# Designing a minibinder against Starvation-inducible DNA-binding protein

The target is Starvation-inducible DNA-binding protein from the Bacteroidota/Chlorobiota group.

Target sequence: MDIETLNGVSTMEVNIGITEENREKIAEGLSKVLADSYLLYLKTHNYHWNVTGELFHQLHEQFEEQYTELAEAIDEIAERIRAIGFRAPGSFKEFNELTSIEEDVDQPKAKEMVKRLAKANEQVIRTAREALKPANEAEDEATIDLLTERLTVHSKTAWMLRSHLED

Starting binder sequence: VEELRFDLRILRAILRRAERERRREERRLANSGSGSARSWKLRRDLDELREFIRWARAEIRRLERAIEEAQ

In silico complex, binder last:
């Protein structure tokens, strides 16, 4: 059994060819993406519950597809943070401190829901773009691939939501 | 210029991934029963993805022009 003791430091360290300093920068970026994703998940879930109007069936189904995909992505993001040796944030308090997504406490109508979701998806894009920078610098291909998948999904979702607002 | 090049690199990566997904969905549609509910949903999803790809290609051309003009 290989034991490494440094005043509370883990005995099994991550050794994947990326320095701890670079892994920490990557984990910080991923943690912000995780927080944004969780808040977006809640917002999308809320709108799935509460949408009404002429487009109910279309939006109800689309919102369900979106938050269902987000739930899977949240797990993947958190597991990547763990895989590079850091604790994933896992409380609403931590998410609120990290996120750039505004919460809703009002009751928007369907068109406003679509507008807010488009903007929130765009915010996740901006957060993921920032997280991509340290991943690229460290040549962390696994994180780059994960973040590129998030960018693709959110770009398509934002584009689709904006299309609903065309008048 | 550096910011625009970063934008272009990201959008090209998005397009490559969307193109892979399009090919995957085309294979899934080819393997589904004609006129089934699954087949109809696959066609709708594929059409939407094709529209997104067209949008992404147009954005890439816009960025390429902007970079060329910024020079």
């Amino acid at each position: 059994m290989d034991i490494e003791t440094l005043n509370g430091v883990s005995t099994m360290e991550v050794n994947i060819g990326i320095t701890e300093e670079n892994r920490e920068k990557i984990a910080e970026g991923l943690s912000k993406v995780l927080a944004d994703s969780y808040l977006l998940y809640l917002k999308t879930h809320n709108y799935h519950w509460n949408v009404t109007g002429e487009l109910f069936h279309q939006l109800h189904e689309q919102f369900e597809e979106q938050y269902t995909e987000l739930a899977e992505a949240i797990d993947e993001i958190a597991e990547r943070i763990r895989a590079i040796g850091f604790r994933a944030p896992g409380s609403f308090k931590e998410f609120n401190e990290l996120t750039s997504i505004e919460e809703d406490v009002d009751q928007p109508k369907a068109k406003e829901m679509v507008k807010r979701l488009a903007k929130a998806n765009e915010q996740v894009i901006r957060t993921a773009r920032e997280a991509l920078k340290p991943a690229n610098e460290a040549e962390d291909e696994a994180t780059i691939d994960l973040l590129t998948e998030r960018l693709t999904v959110h770009s398509k979702t934002a584009w689709m939501l904006r299309s609903h607002l065309e008048d | 210029v550096e910011e625009l090049r970063f934008d272009l690199r990201i959008l090209r990566a998005i397009l490559r991934r969307a193109e892979r997904e399009r090919r995957r969905e085309e294979r899934r549609l080819a393997n589904s029963g004609s006129g089934s509910a699954r087949s109809w949903k696959l066609r709708r999803d594929l059409d939407e993805l094709r529209e997104f790809i067209r949008w992404a290609r147009a954005e890439i051309r816009r960025l390429e022009r902007a970079i060329e003009e910024a020079q």

Every structure and binding outcome here is computed, and none has been measured.

## The two binder helices

What is the binder replacement I10M likely to do to binding?

Prediction: Likely diminish it greatly. On binder helix 1, I10 rests against the target's R129 and L132. Methionine keeps L132 but trades R129 for target L151, while binder E48 loses touch with target W159. The branched, less flexible isoleucine may fit this spot better. The starting sequence remains the working design.

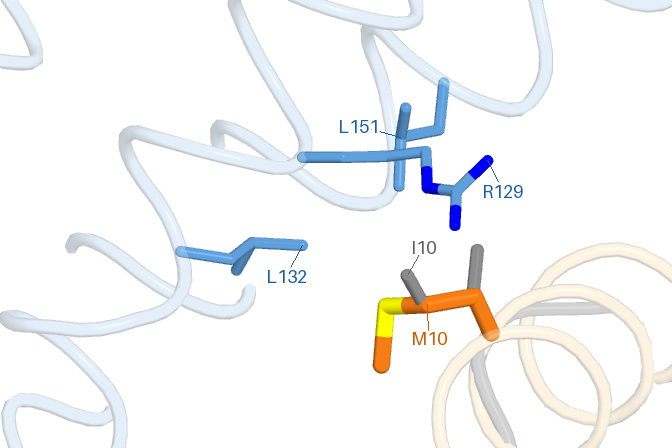
I10M beside target R129, L132 and L151, with the old side chain in gray, the new one in orange and target residues in blue. Each close-up shows one of several predicted models, with close polar atoms joined by dashes; the description keeps to bonds found in a majority of the models.

Do R9D and E48D confer improved recognition of the target?

Prediction: No, recognition worsens. Binder position 9 has no lasting contact either way. On helix 2, E48 forms a salt bridge with target K156 and lies against W159 and M160, whereas the shorter aspartate loses the bridge and only grazes the other two. Lost reach is a plausible cause, though R9D may contribute. Neither is kept.

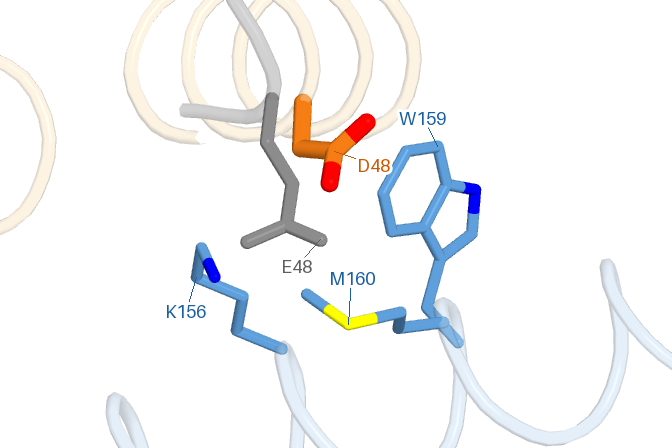
E48D beside target K156, W159 and M160.

Is D47N with W55Y positive, negative or null for affinity?

Prediction: Positive, most likely. Tyrosine at binder position 55 preserves tryptophan's aromatic packing against target W159 and adds a hydrogen bond to target R162. D47N removes a negative charge at a position with no stable target contact. The new bond may help, but the two effects are not separated. Both replacements enter the working design.

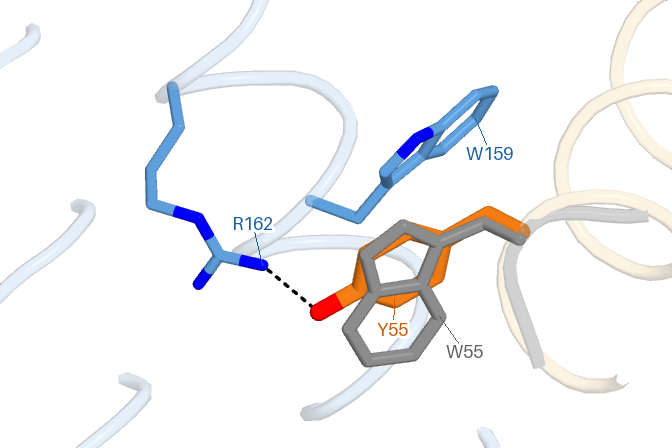
W55Y beside target W159 and R162.

How does the mutant with I14V and F52Y bind compared with the working design?

Prediction: It binds more weakly. Binder position 14 still meets target L151 and T152, and position 52 still meets target S155, K156 and W159, so the contacts leave the loss unexplained. Valine offers less nonpolar bulk and tyrosine adds a polar hydroxyl, and either could impair the fit. Both are dropped.

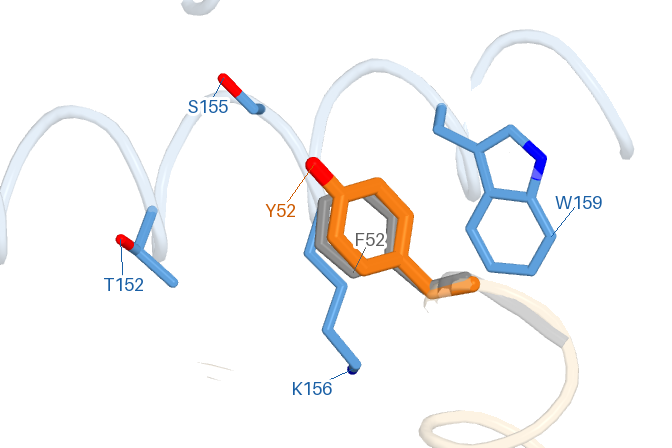
F52Y beside target T152, S155, K156 and W159.

Does the E19Q mutant bind the target more tightly than the working design?

Prediction: No, binding is essentially unchanged. Neither glutamate nor glutamine at this helix 1 position engages the target consistently, which probably explains why removing the charge matters little. E19 stays.

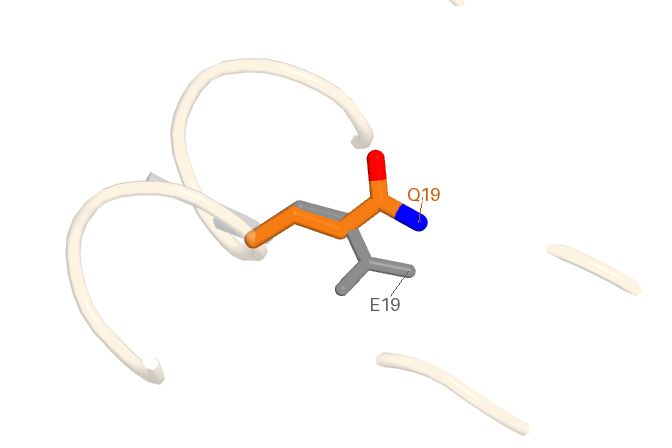
E19Q, with no target residue near enough to draw.

Does E51G improve complementarity at the interface?

Prediction: Yes, binding improves. E51 on binder helix 2 leans on target W159, which glycine hardly reaches, and binder E48 also loses its salt bridge to target K156. These losses do not explain a gain, and glycine usually destabilizes helices. Removing a carboxylate from beside the aromatic ring may be what helps. G51 joins the working design.

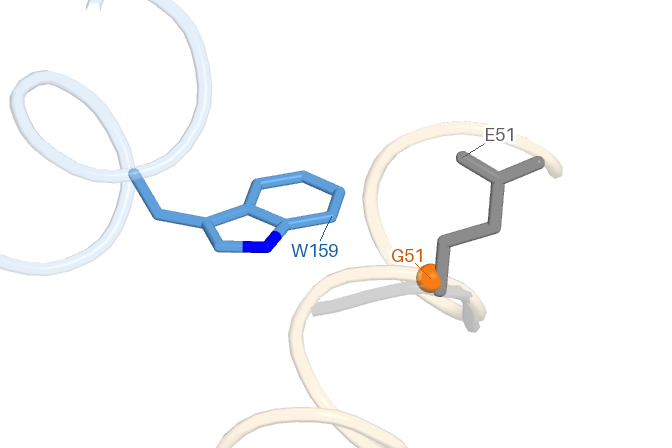
E51G beside target W159.

## Around target T152 and K156, and out along helix 2

What are I14N and R44L likely to do to binding?

Prediction: Likely diminish it sharply. In the working design, I14 sits against target L151 and T152, and binder R44 forms salt bridges with target E61 and E65. The mutant cannot be placed reliably on the target, so its contacts are unknown. Asparagine brings a polar amide to a largely nonpolar contact, and leucine cannot form salt bridges; either may be responsible. Neither is kept.

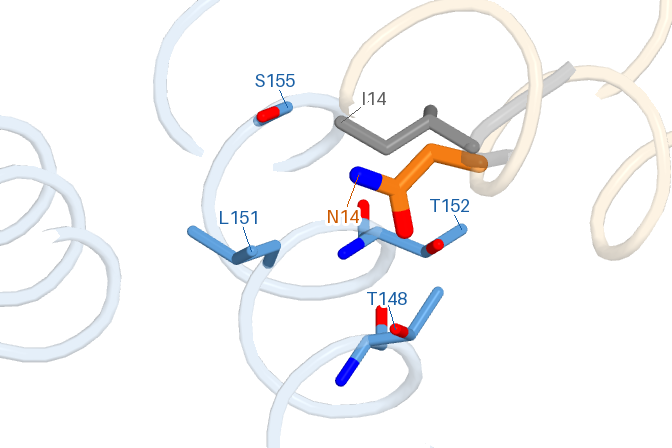
I14N, with the mutant overlaid on the earlier design's pose, beside target T148, L151, T152 and S155.

Do A18T and L49T confer improved recognition of the target?

Prediction: Yes, recognition improves. Binder position 18 only brushes target T152, before and after. L49 lies against target K156, whereas T49 hydrogen-bonds to it. Binder E21 also gains a salt bridge to K156, and binder R17 gains contact with target T148. Polar partners may suit the lysine's charged tip, though neither replacement can be credited alone. Both are carried forward.

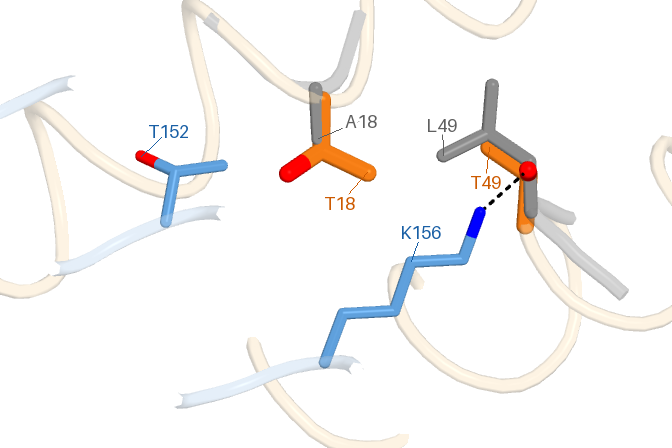
L49T and A18T beside target T152 and K156.

Is S39A with E68A positive, negative or null for affinity?

Prediction: Null, most likely. Neither helix 2 position holds a contact with the target, before or after. Binder R17 picks up a salt bridge to target E149 without evident benefit, and the working design stands.

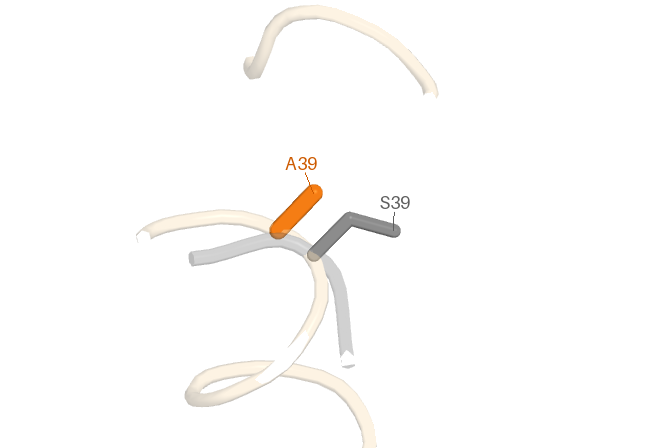
S39A, with no target residue near enough to draw.

## The W159 patch and its surroundings

How does the mutant with Y55W and A56V bind compared with the working design?

Prediction: It binds about equally well. Tryptophan keeps the packing against target W159 but gives up the hydrogen bond to target R162. Binder position 56 makes no regular contact, and binder R17 gains the bridge to target E149. The bond to R162 therefore seems dispensable here, unless the other changes compensate. Y55 and A56 stay.

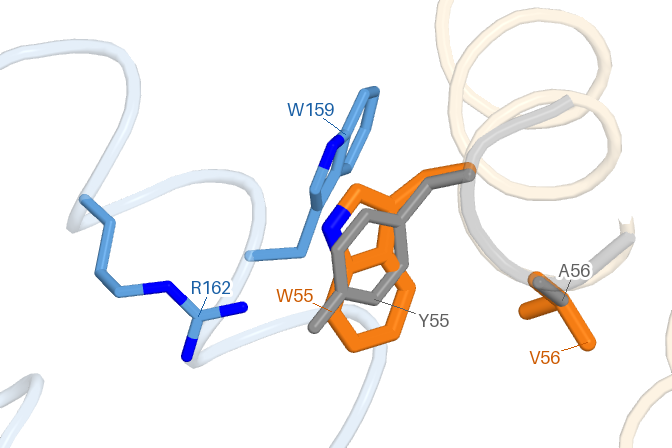
Y55W and A56V beside target W159 and R162.

Does the mutant with D7I and F52Q bind more tightly than the working design?

Prediction: No; binding is far weaker. Binder D7 pairs with target R129, and the F52 ring covers target S155, K156 and W159. No dependable bound arrangement emerges for the mutant. Losing a charge pair on one helix and an aromatic surface on the other could both be costly. The pair is discarded.

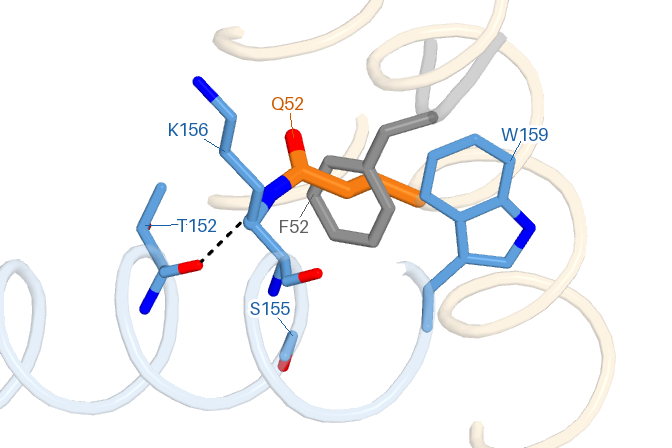
F52Q beside target T152, S155, K156 and W159.

Do E48A and F52Y improve complementarity at the interface?

Prediction: No, binding worsens. Binder E48 now rests on target M160, while the small alanine only skims K156, W159 and M160. Tyrosine keeps the target partners of F52, and binder R17 gains the bridge to target E149. Thinner packing or the added hydroxyl could account for the decline. Neither replacement is adopted.

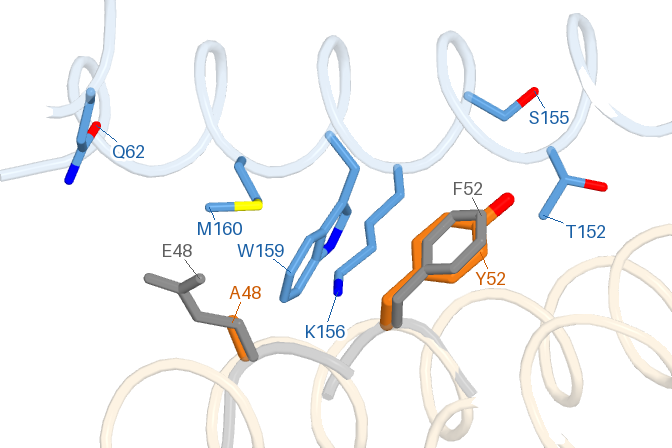
F52Y and E48A beside target Q62, T152, S155, K156, W159 and M160.

What are R9F and E48Q likely to do to binding?

Prediction: Likely nothing. Phenylalanine gives up the faint contact between binder R9 and target N136. Glutamine, about as long as glutamate, preserves the packing against target M160. This suggests that reach matters more than negative charge at binder position 48. The working design is unchanged.

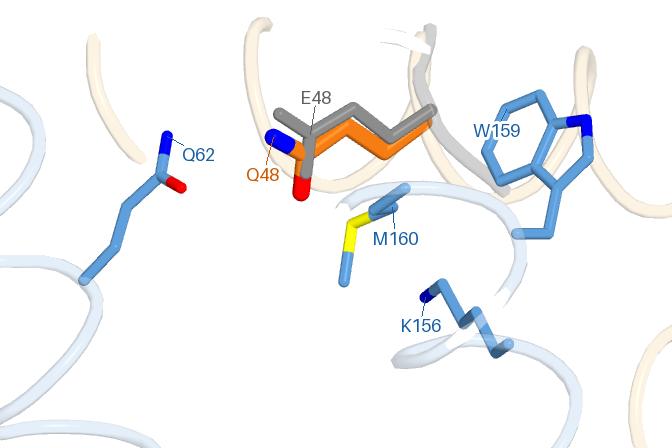
E48Q beside target Q62, K156, W159 and M160.

Does E21M confer improved recognition of the target?

Prediction: No; recognition is about the same. On binder helix 1, methionine exchanges the salt bridge to target K156 for packing against that lysine, and binder T49 loses its hydrogen bond there. Lysine has a nonpolar stem as well as a charged tip, so the new packing may offset the polar losses. E21 stays.

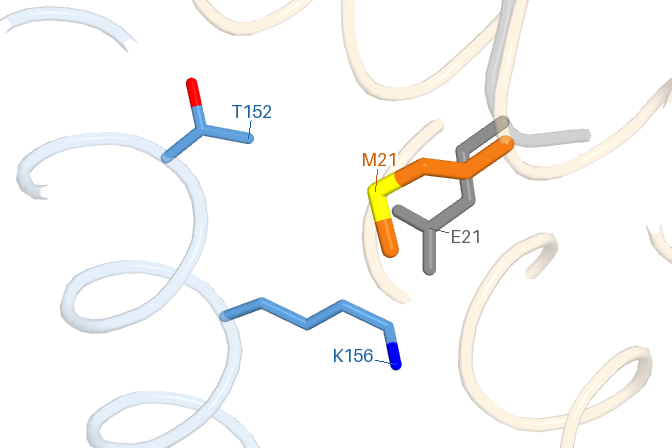
E21M beside target T152 and K156.

Is E48K with F52D positive, negative or null for affinity?

Prediction: Strongly negative, most likely. Aspartate puts a small charged group in place of the ring that covers target S155, K156 and W159. Lysine reverses the charge of a binder residue lying on target M160, near the positive K156. Both look unfavorable, but the mutant's placement is too uncertain to show new contacts. Neither is kept.

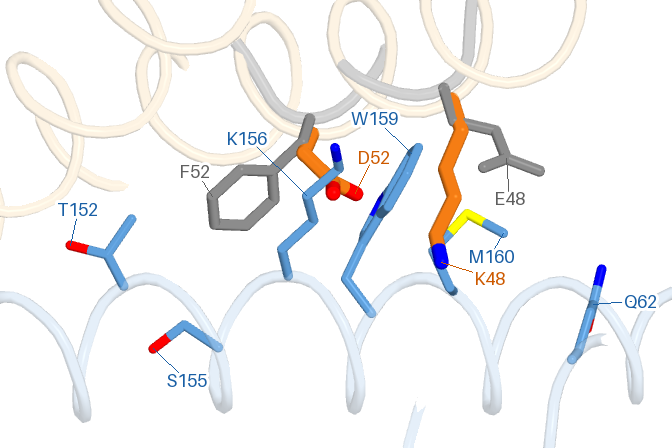
F52D and E48K, with the mutant overlaid on the earlier design's pose, beside target Q62, T152, S155, K156, W159 and M160.

## The center and rim of the interface

How does the mutant with I14Q and E48V bind compared with the working design?

Prediction: It binds much more weakly. Glutamine still meets target L151 and T152, and valine touches target K156 as well as M160. Binder I10 and R17 gain contacts with target L151 and E149, respectively, while binder Y55 loses its bond to target R162. Touching is not the same as fitting: burying a polar amide may be costly, and valine is a poor helix former. Both are dropped.

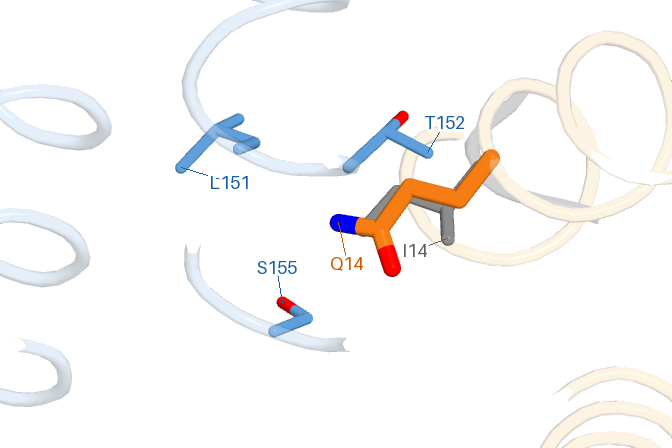
I14Q beside target L151, T152 and S155.

Does the mutant with W40R and R44T bind more tightly than the working design?

Prediction: No, binding is essentially unchanged. Binder R44 no longer holds its earlier salt bridges in the working design, and neither helix 2 position engages the target steadily before or after, which may explain the tolerance. The bridge from binder R17 to target E149 reappears. W40 and R44 stay.

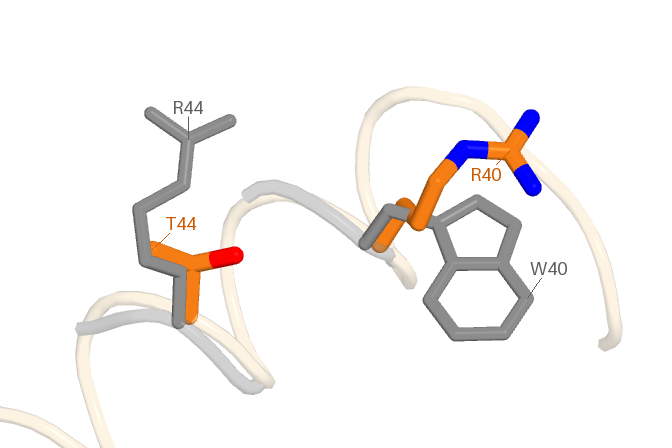
R44T and W40R, with no target residue near enough to draw.

Does F52Y alone improve complementarity at the interface?

Prediction: No, binding worsens. Both rings lie against target S155, K156 and W159, and binder R17 even gains the bridge to target E149. Since the side chains differ only by a hydroxyl, the site probably accommodates that polar group poorly. This could also explain the earlier mutants containing F52Y, leaving the effects of I14V and E48A unresolved. F52 stays.

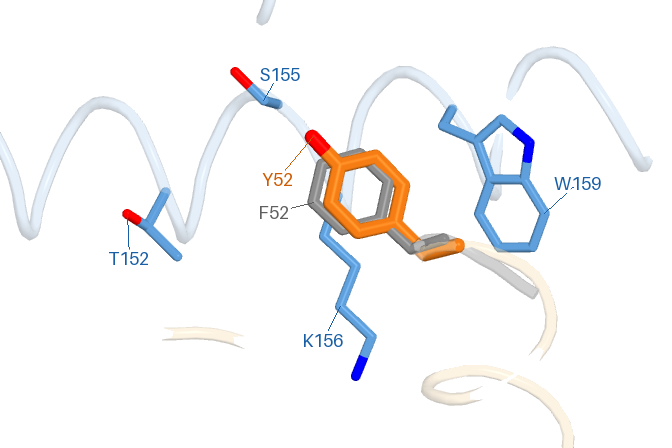
F52Y beside target T152, S155, K156 and W159.

What is R9M likely to do to binding?

Prediction: Likely nothing. Arginine and methionine alike only graze target N136, so this helix 1 position appears peripheral. Binder E3 gains a salt bridge to target R129 with no clear payoff, and R9 stays.

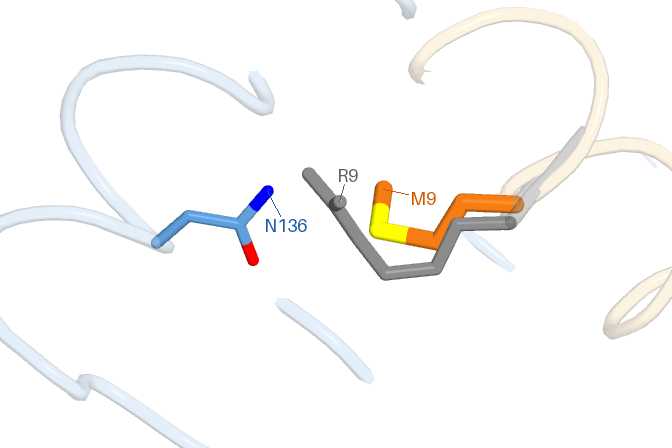
R9M beside target N136.

## The whole interface

The best design overall carries A18T, D47N, L49T, E51G and W55Y. It is predicted to bind far better than the starting design, and its interface is modelled with confidence.

Final binder sequence: VEELRFDLRILRAILRRTERERRREERRLANSGSGSARSWKLRRDLNETRGFIRYARAEIRRLERAIEEAQ

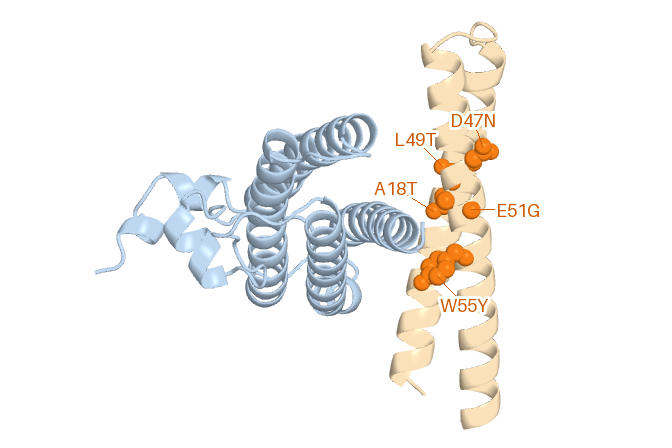
The final complex, with the target in pale blue, the binder in pale orange and the side chains that differ from the start as orange spheres.

On binder helix 1, the predictions favor branched nonpolar side chains: I10 against target R129 and L132, and I14 against target L151 and T152. Around them, binder F6 covers target R129, L132 and K133, while binder D7 and R17 form salt bridges with target R129 and D145, respectively, though none of these three is tested alone.

On helix 2, they favor phenylalanine at 52 against target S155, K156 and W159, with either tyrosine or tryptophan at 55 and glycine over glutamate at 51. Glutamate or glutamine at 48 reaches target M160, and binder K41 pairs with target E65. Binder T49 and E21 give target K156 polar partners, although methionine at 21 serves about as well.

The predictions disfavor methionine at binder position 10 and tyrosine at 52. On the evidence of paired replacements, they also argue against polar side chains at 14 or 52, and possibly against shortening 48.